Target, a type III secretion system chaperone from Bordetella: MSTDSVARLRDWGSSLEQALGIPIVIDQNGMLALTTKGGNVFSVAPAPVPMGLIFTGILGMADETVPASTLRALLMVNMATSLSGMASVGVAPVTHEILLKLTWMPNETSWTEPAFTGVLIAFAEHVDALAAAVRDGELEPILALASVADPSVVASATNPTDVA

Starting design, a 76-residue minibinder: MTYNELMEEMGQKKLPQGVDPAILFKFQTLVLKTIAAGRRINKEYGEGSPEAERRLSELEDVMLEKFIEIMELIRQ

Backbone model:
């Protein structure tokens, strides 16, 4: 419902297209779709607020190839407060995609193209790193992430005795 | 600095509320990549081997530099 979020995403998307030299199509709802360096798909859509964007990245499929322990570790990351509830991991109910979502609602000073570009790049790189951990069944990196994001969990969630 | 020392230092840092999500994602990505890279080195070259220890030391040096850069951005 925000015309400024739609307009800014269109303008900033056009700047990315020119900088990267590749076509970027923004659909009728103002959503932008991209692929990370690691080949993972993510999207940017206008949020239903005046200065807000929703970033959504696909980490994988919640099928039998993804162990329950991996999904549990991702749930533990959600309870960490590192992004104060702005980002979460979940499973899409229809597609069963494992999604990373960020709702970015900066203040007026931070609602700028450089800030957008910084968030987009950092989000894309995080999607790649997290998707790789999910794909490879690397439970320890995900558990460490939950421990760092909430220091009160460090002693119980991280196994401090044997990572050398 | 060893891997355990780096993880301990990272776990002792408090991340302030309201930090730019780009900075927080850079921090979280660094954690994931450091651990994944260390596990790959140990798997490929053998945990405790001279080659693995040399490569882990190089990894730790690079990642410590990136961690310090991120912490400086957070302190602003």
């Amino acid at each position: 419902m925000s015309t400024d979020s739609v307009a800014r995403l269109r303008d900033w998307g056009s700047s990315l297209e020119q900088a990267l030299g590749i076509p970027i199509v923004i659909d009728q709802n103002g959503m932008l779709a991209l692929t990370t360096k690691g080949g993972n798909v993510f999207s940017v859509a206008p949020a239903p607020v005046p200065m807000g964007l929703i970033f959504t990245g696909i980490l994988g499929m919640a099928d039998e190839t993804v162990p329950a322990s991996t999904l549990r570790a991702l749930l533990m990351v959600n309870m960490a407060t590192s992004l104060s509830g702005m980002a979460s991991v979940g499973v899409a109910p229809v597609t069963h995609e494992i999604l990373l979502k960020l709702t970015w609602m900066p203040n007026e000073t931070s609602w700028t193209e450089p800030a957008f570009t910084g968030v987009l790049i950092a989000f894309a790189e995080h999607v790649d790193a997290l998707a790789a951990a999910v794909r490879d069944g690397e439970l320890e990196p995900i558990l460490a992430l939950a421990s760092v994001a909430d220091p009160s969990v460090v002693a119980s969630a991280t196994n401090p005795t044997d990572v050398a | 600095m060893t891997y355990n020392e780096l993880m301990e230092e990272m776990g002792q840092k408090k991340l302030p509320q309201g930090v730019d999500p780009a900075i927080l994602f850079k921090f979280q990505t660094l954690v994931l990549k450091t651990i994944a890279a260390g596990r790959r080195i140990n798997k490929e070259y053998g945990e405790g081997s001279p080659e693995a220890e040399r490569r882990l030391s190089e990894l730790e040096d690079v990642m410590l530099e990136k961690f310090i850069e991120i912490m400086e951005l957070i302190r602003q």

The binder lays its second helix across the site. At one end the target offers a nonpolar patch around Leu102, Trp104 and Val119. His126 and Leu145 lie in the middle, and the other end holds Pro141 and the acidic Glu138 and Glu140. Every mutation is in the binder, and the residues it is said to touch belong to the target.

None of these binders has been made or tested; all structures and binding effects are predictions.

## Mutant 1

In the second helix, Gln28 hydrogen-bonds to the target's His126 and rests on Leu145, while Val31 meets Ala144 and Val148. What follows from Gln28 to Met with Val31 to Asp?

Prediction: Computed binding goes down sharply, so the starting sequence remains the working design. No reliable pose emerges. A charged Asp against nonpolar side chains is a plausible cost, though its effect cannot be separated from that of Met28.

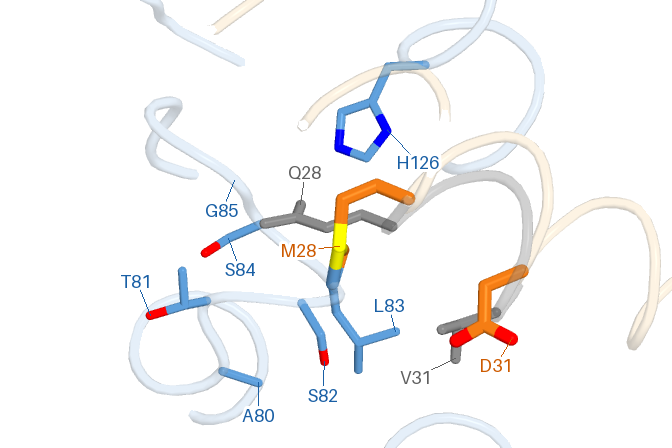
Gln28 to Met and Val31 to Asp near the target's Leu83 and His126, with old side chains gray, new ones orange and target residues blue. Each close-up shows one of several predicted models, with close polar atoms joined by dashes; the text counts only contacts that most of the models share.

## Mutant 2

Pro21, early in the second helix, sits against the target's Leu102 and Trp104. What if Pro21 to Ser accompanies Gln28 to Met, which replaces the partner of His126 and Leu145?

Prediction: Computed binding goes down. The binder cannot be placed with confidence, so its contacts are unknown. Small, polar Ser may cover the nonpolar patch poorly, but Met28 could also contribute.

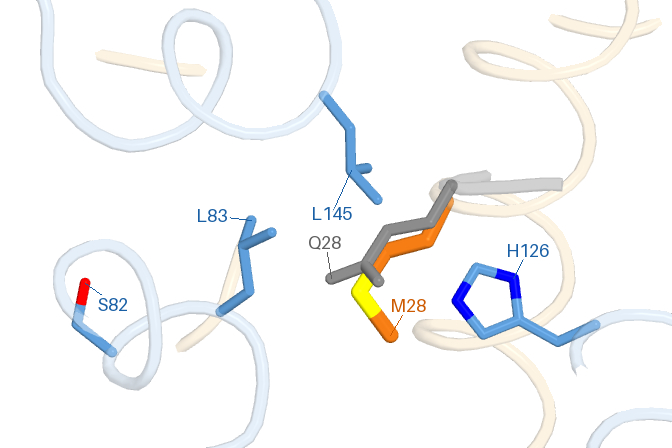
Gln28 to Met beside the target's Leu83, His126 and Leu145.

## Mutant 3

Gln12, in the first helix, has no lasting contact with the target. Ile35, in the second, lies against Glu140, Pro141 and Ala144. How do Gln12 to Asn and Ile35 to His fare?

Prediction: Computed binding goes up by a wide margin, and both mutations enter the working design. The pose shifts, yet His35 keeps the same neighbors and Asn12 finds no steady partner. Polar His may suit the edge of an acidic patch better than Ile, but the contacts neither explain the gain nor assign it to one mutation.

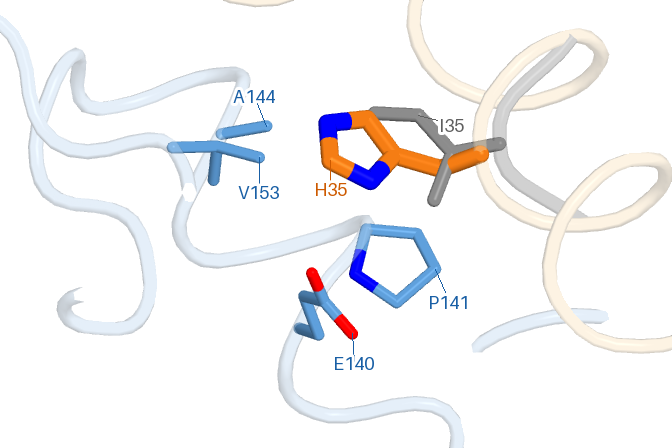
Ile35 to His with the target's Glu140, Pro141 and Ala144.

## Mutant 4

Ala22 touches the target's Val119, while Gly38, farther along the second helix, has no steady partner. What do Ala22 to Glu and Gly38 to Ala do?

Prediction: The pair sends computed binding down and is dropped. Glu22 spreads over Gly118, Val119 and Ala122, and Ala38 stays free. That surface offers a carboxylate no countercharge, so the added contact may not repay the cost of shedding water.

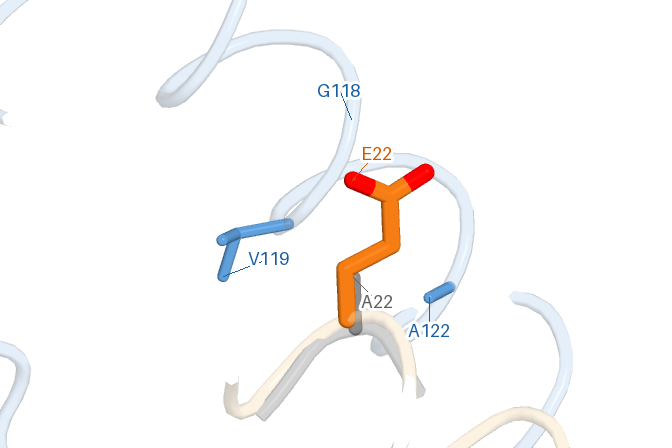
Ala22 to Glu against the target's Gly118, Val119 and Ala122.

## Mutant 5

Leu32 nestles among the target's Ala129, Leu130, Pro141 and Leu145. One helical turn later, His35 meets Glu140, Pro141 and Ala144. What comes of Leu32 to Pro with His35 to Asn?

Prediction: Computed binding goes far down, and no dependable pose remains. Proline lacks the backbone NH needed in mid-helix and cannot reach as far as Leu. It probably disturbs both helix and packing, though Asn35 may share the blame.

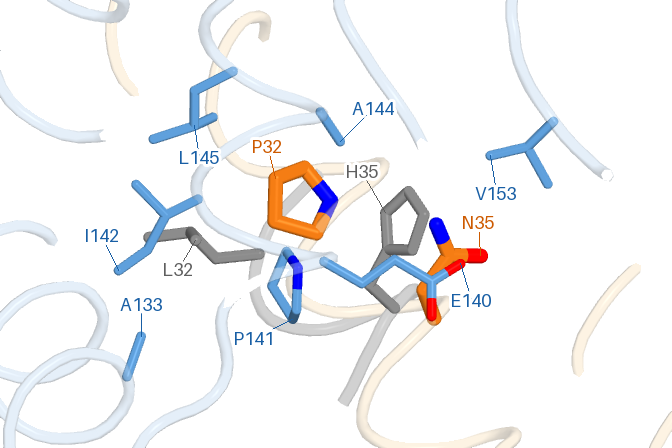
Leu32 to Pro and His35 to Asn, laid onto the earlier design's pose, near the target's Glu140, Pro141 and Leu145.

## Mutant 6

Neither Asn12 in the first helix nor Lys14 in the following loop holds a steady target contact. What is the effect of Asn12 to Trp and Lys14 to Tyr?

Prediction: Computed binding goes down steeply. Trp12 reaches the target's Pro151, while Tyr14 finds no partner. The salt bridge to the target's Glu138 passes from the binder's Arg39 to its Arg40. These changes do not readily account for so large a loss.

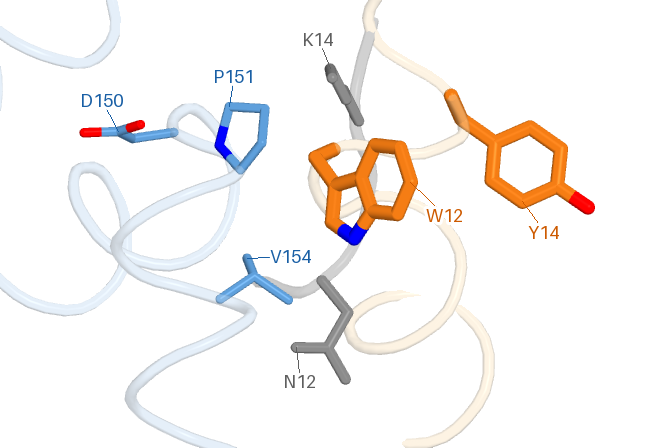
Asn12 to Trp and Lys14 to Tyr near the target's Asp150, Pro151 and Val154, with the old binder laid onto the new pose.

## Mutant 7

Loop residue Lys14 has no regular partner, whereas Gln28 lies against the target's His126 and Leu145 and hydrogen-bonds to the histidine. Which way do Lys14 to Pro and Gln28 to Leu move the design?

Prediction: Computed binding goes down, and the working design stands. Leu28 keeps only Leu145, and Pro14 grazes Pro151. The pose shifts, with the binder's Phe25 leaving Ala87 and its Arg39 losing a salt bridge to Glu140. Proline may constrain the loop unfavorably, but this pair alone cannot show that.

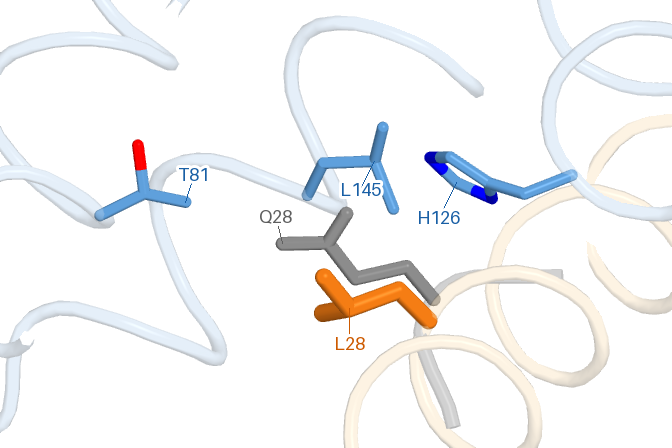
Gln28 to Leu with the target's Thr81, His126 and Leu145.

## Mutant 8

Gln28 engages the target's His126 and Leu145, and Val31 now rests on Ala144 and Leu145. What happens with Gln28 to Val and Val31 to Trp?

Prediction: Computed binding goes down heavily, without a trustworthy pose to inspect. Trp may be too bulky for the space Val31 fills, and a beta-branched Val at 28 is less suited to a helix than Gln.

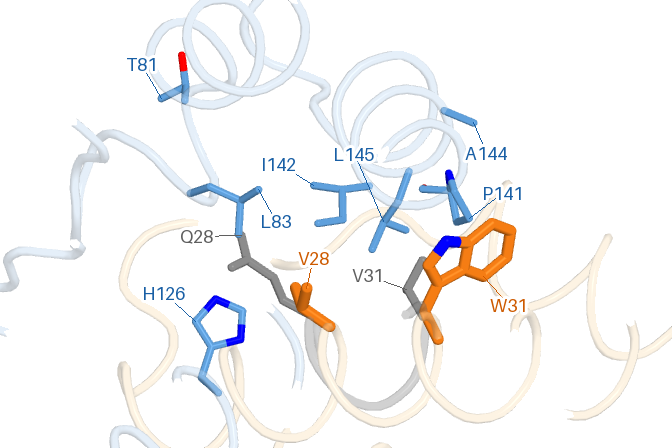
Gln28 to Val and Val31 to Trp near the target's His126, Ala144 and Leu145.

## Mutant 9

Lys13, in the loop, makes no steady contact, and Gln28 still meets the target's His126 and Leu145. What results from Lys13 to Phe with Gln28 to Leu?

Prediction: Computed binding goes up, and both mutations join Asn12 and His35 in the working design. Leu28 rests on Leu145, a natural nonpolar match, while Phe13 has no stable partner. As in mutant 7, position 28 loses its hydrogen bond, Phe25 leaves Ala87 and Arg39 loses its bridge to Glu140. The opposite outcomes therefore point to the loop mutations, perhaps acting through the loop's shape.

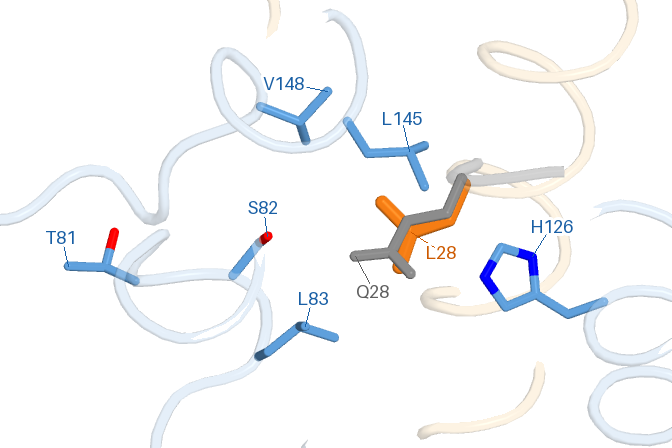
Gln28 to Leu among the target's Leu83, His126, Leu145 and Val148.

## Mutant 10

In the second helix, Leu24 brushes the target's Ser82, Leu83 and Met86, and Leu28 leans on Leu145. How does the design respond to Leu24 to Arg and Leu28 to Phe?

Prediction: Computed binding goes down a long way. Arg24 meets Gly85, Phe28 touches Leu145 and Ala149, and the binder's Arg39 regains its bridge to Glu140. However, its Pro21 loses Met86 and its Val31 loses Leu145, suggesting that the larger side chains disrupt nearby packing.

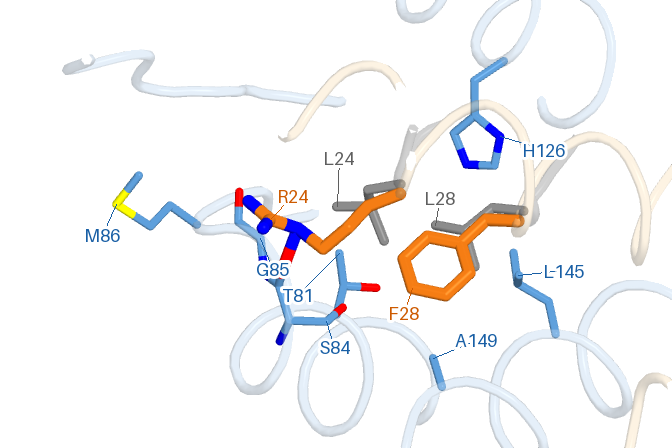
Leu24 to Arg and Leu28 to Phe with the target's Gly85, Leu145 and Ala149.

## Mutant 11

Loop residue Leu15 lightly touches the target's Ser82 and Val148, while Pro21 covers Met86, Leu102, Trp104 and Val119. What do Leu15 to Arg and Pro21 to Trp bring?

Prediction: They take computed binding sharply down. Trp21 keeps the old partners and adds Leu83 and Ala87. The pose shifts, and Arg15 hydrogen-bonds to the target's backbone at Pro50, Met51 and Pro106 while lying against its Met51 and Met105. These extra contacts may come at the price of a poorer overall fit.

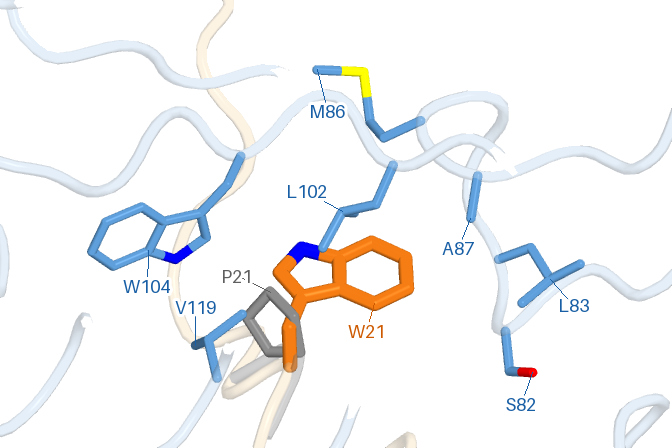
Pro21 to Trp amid the target's Met86, Leu102, Trp104 and Val119.

## Mutant 12

Within the loop, Leu15 skims the target's Ser82 and Val148, and Gln17 has no lasting contact. What about Leu15 to Tyr with Gln17 to Tyr?

Prediction: Here computed binding goes down. Tyr15 holds no steady contact, and Tyr17 only grazes Thr81 and Ser84. Leu15 may help position the loop, though such faint contacts leave the reason uncertain.

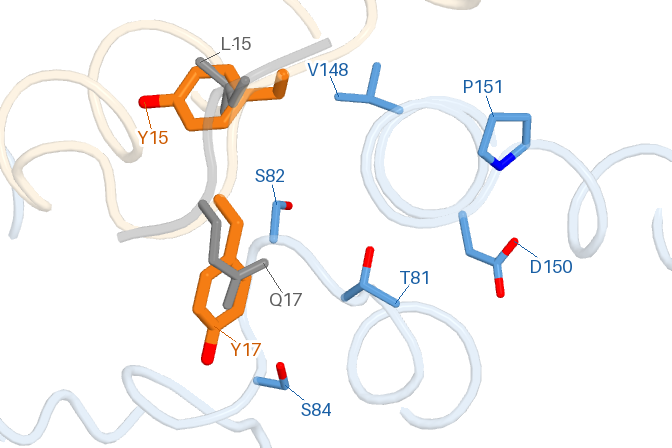
Leu15 to Tyr and Gln17 to Tyr near the target's Thr81, Ser82, Ser84 and Val148.

## Mutant 13

Leu24 just reaches the target's Ser82, Leu83 and Met86, and Arg39, late in the same helix, rests on Pro141. What follows Leu24 to His and Arg39 to Lys?

Prediction: Computed binding stays about level, and the mutant is not adopted. His24 hydrogen-bonds to Ser84, and Lys39 forms a salt bridge with Glu138. Elsewhere in the binder, Phe25 regains Ala87, Pro21 loses Trp104, Phe27 trades Val148 for Leu145, and Leu28 trades Leu145 for His126. Gains and losses may cancel.

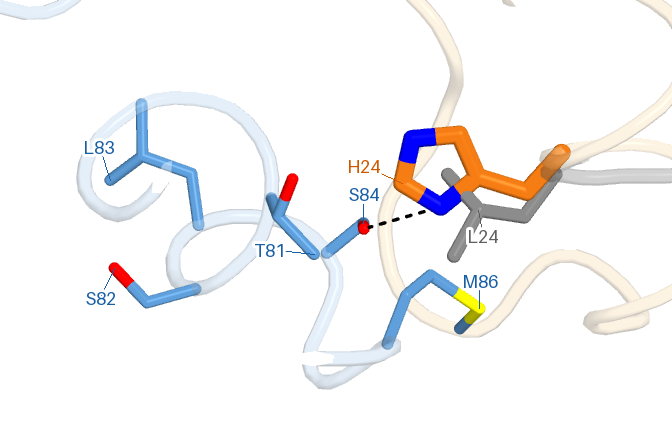
Leu24 to His beside the target's Ser82, Leu83, Ser84 and Met86.

## Mutant 14

In the loop, Gln17 lacks a steady partner and Val19 brushes the target's Met86. How do Gln17 to Glu and Val19 to Ile compare?

Prediction: Computed binding is essentially unchanged, and neither mutation is kept. Glu17 remains free, and Ile19 touches Met86 just as lightly. Similar shapes at the fringe of the site probably alter little.

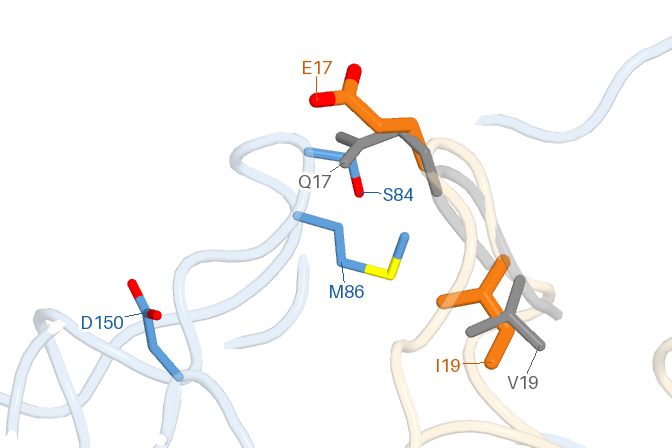
Gln17 to Glu and Val19 to Ile with the target's Ser84, Met86 and Asp150.

## Mutant 15

Along the second helix, Leu28 contacts the target's Leu145 and Arg39 contacts Pro141. What is expected from Leu28 to Tyr and Arg39 to Asp?

Prediction: Computed binding goes down greatly. Tyr28 retains Leu145, but the binder's Leu32 loses it and its Val31 loses Ala144. Asp39 only skims Glu140 and Pro141. Crowding by the ring would fit mutant 10, and repulsion between Asp and the target's glutamates may add to the cost.

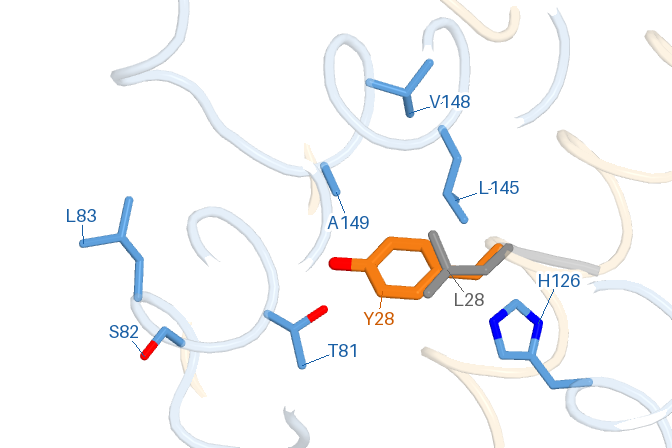
Leu28 to Tyr near the target's His126, Leu145, Val148 and Ala149.

## Mutant 16

Pro21 lies on the target's Met86, Leu102, Trp104 and Val119, and His35 on Glu140, Pro141 and Ala144. Where do Pro21 to Trp and His35 to Met lead?

Prediction: Computed binding holds roughly steady, so the working design stays. Trp21 again adds Leu83 and Ala87, and Met35 keeps the histidine's partners. The binder's Arg39 gains Glu140 while its Val31 loses Ala144. Unless the mutations offset each other, both are tolerated, which makes Arg15 the likelier problem in mutant 11.

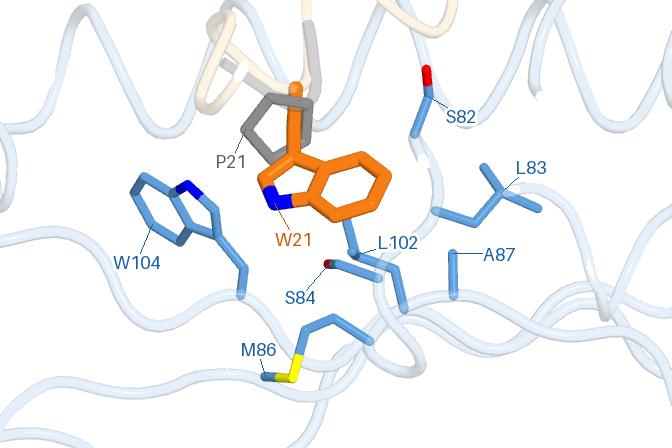
Pro21 to Trp with the target's Leu83, Ala87, Leu102 and Trp104.

## Mutant 17

Leu15 makes faint contact with the target's Ser82 and Val148, and Lys43, late in the second helix, has no steady partner. What do Leu15 to Phe and Lys43 to Glu produce?

Prediction: With this pair, computed binding goes down. Phe15 grazes Leu83, and Glu43 remains unengaged. Every replacement of Leu15 so far accompanies a loss, hinting at a role in shaping the loop, but each comes with a second mutation.

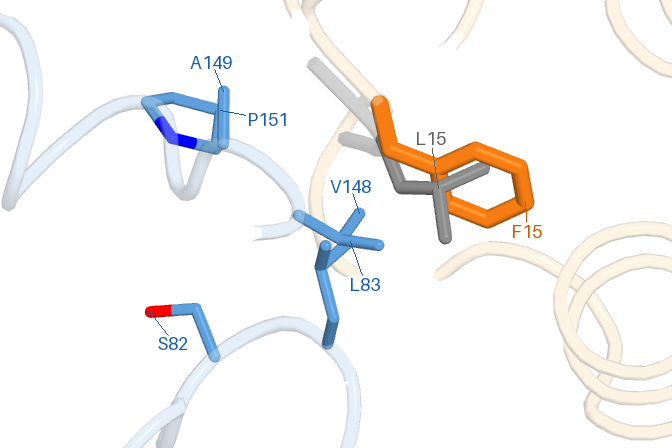
Leu15 to Phe near the target's Ser82, Leu83 and Val148.

## Mutant 18

Two alanines of the second helix face the target, Ala22 at Val119 and Ala36 at Pro141. What happens after Ala22 to Phe and Ala36 to His?

Prediction: Computed binding goes far down. Phe22 exchanges Val119 for Gly118 and Ala122, and His36 exchanges Pro141 for Glu138. One or both positions probably need a small side chain for the helix to sit close, consistent with Glu22 in mutant 4.

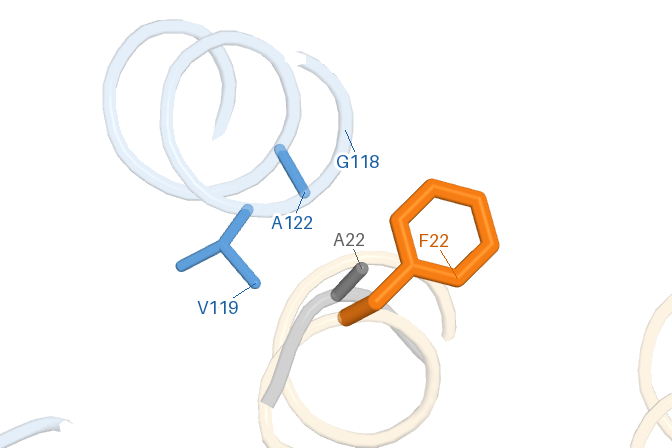
Ala22 to Phe against the target's Gly118, Val119 and Ala122.

## Mutant 19

Gln17 has no regular contact from its place in the loop, while Thr29, in the second helix, hydrogen-bonds to the target's His126. How do Gln17 to Asn and Thr29 to Lys turn out?

Prediction: Computed binding goes down steeply, and the pose becomes uncertain. Since position 17 accepts Glu in mutant 14, Lys29 is the stronger suspect. Its long, charged side chain is unlikely to reproduce threonine's close hydrogen bond.

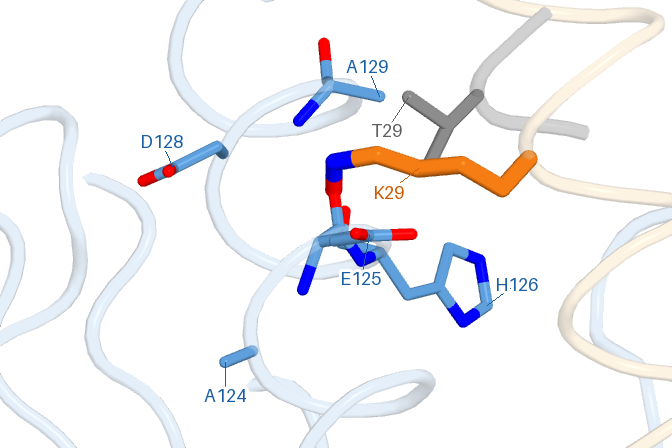
Thr29 to Lys beside the target's Glu125, His126, Asp128 and Ala129.

## The final design

Mutant 9 is the best overall, with computed binding far above that of the start. It carries Gln12 to Asn, Lys13 to Phe, Gln28 to Leu and Ile35 to His.

Final sequence: MTYNELMEEMGNFKLPQGVDPAILFKFLTLVLKTHAAGRRINKEYGEGSPEAERRLSELEDVMLEKFIEIMELIRQ

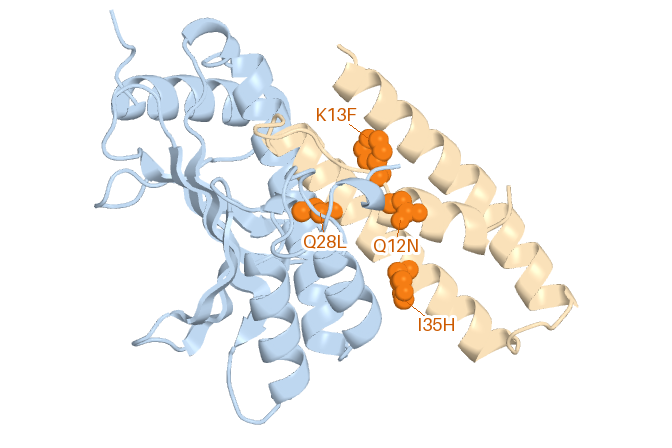
The whole final complex, with the target pale blue, the binder pale orange and side chains that differ from the start as orange spheres.

The predictions favor a helix with a mostly nonpolar face. The binder's Pro21 covers the target's patch around Leu102 and Trp104, and its Phe25 meets Leu102, Ala122, Phe123 and His126. Its Leu28, Val31 and Leu32 gather around the target's Leu145, where moderately sized aliphatic side chains appear to fit best.

They also favor keeping small residues at binder positions 22 and 36, Thr29 for its hydrogen bond to His126, and Leu15 in the loop. Toward the target's acidic end, His or Met at 35 and Arg or Lys at 39 appear acceptable. Because mutations come in pairs, these individual preferences are inferences.

The predictions argue against proline in mid-helix, aromatic rings at 28, charge or bulk at 22 and 31, Lys at 29 and Asp at 39. Extra contacts alone do not reliably raise computed binding, especially when they displace the packing already there.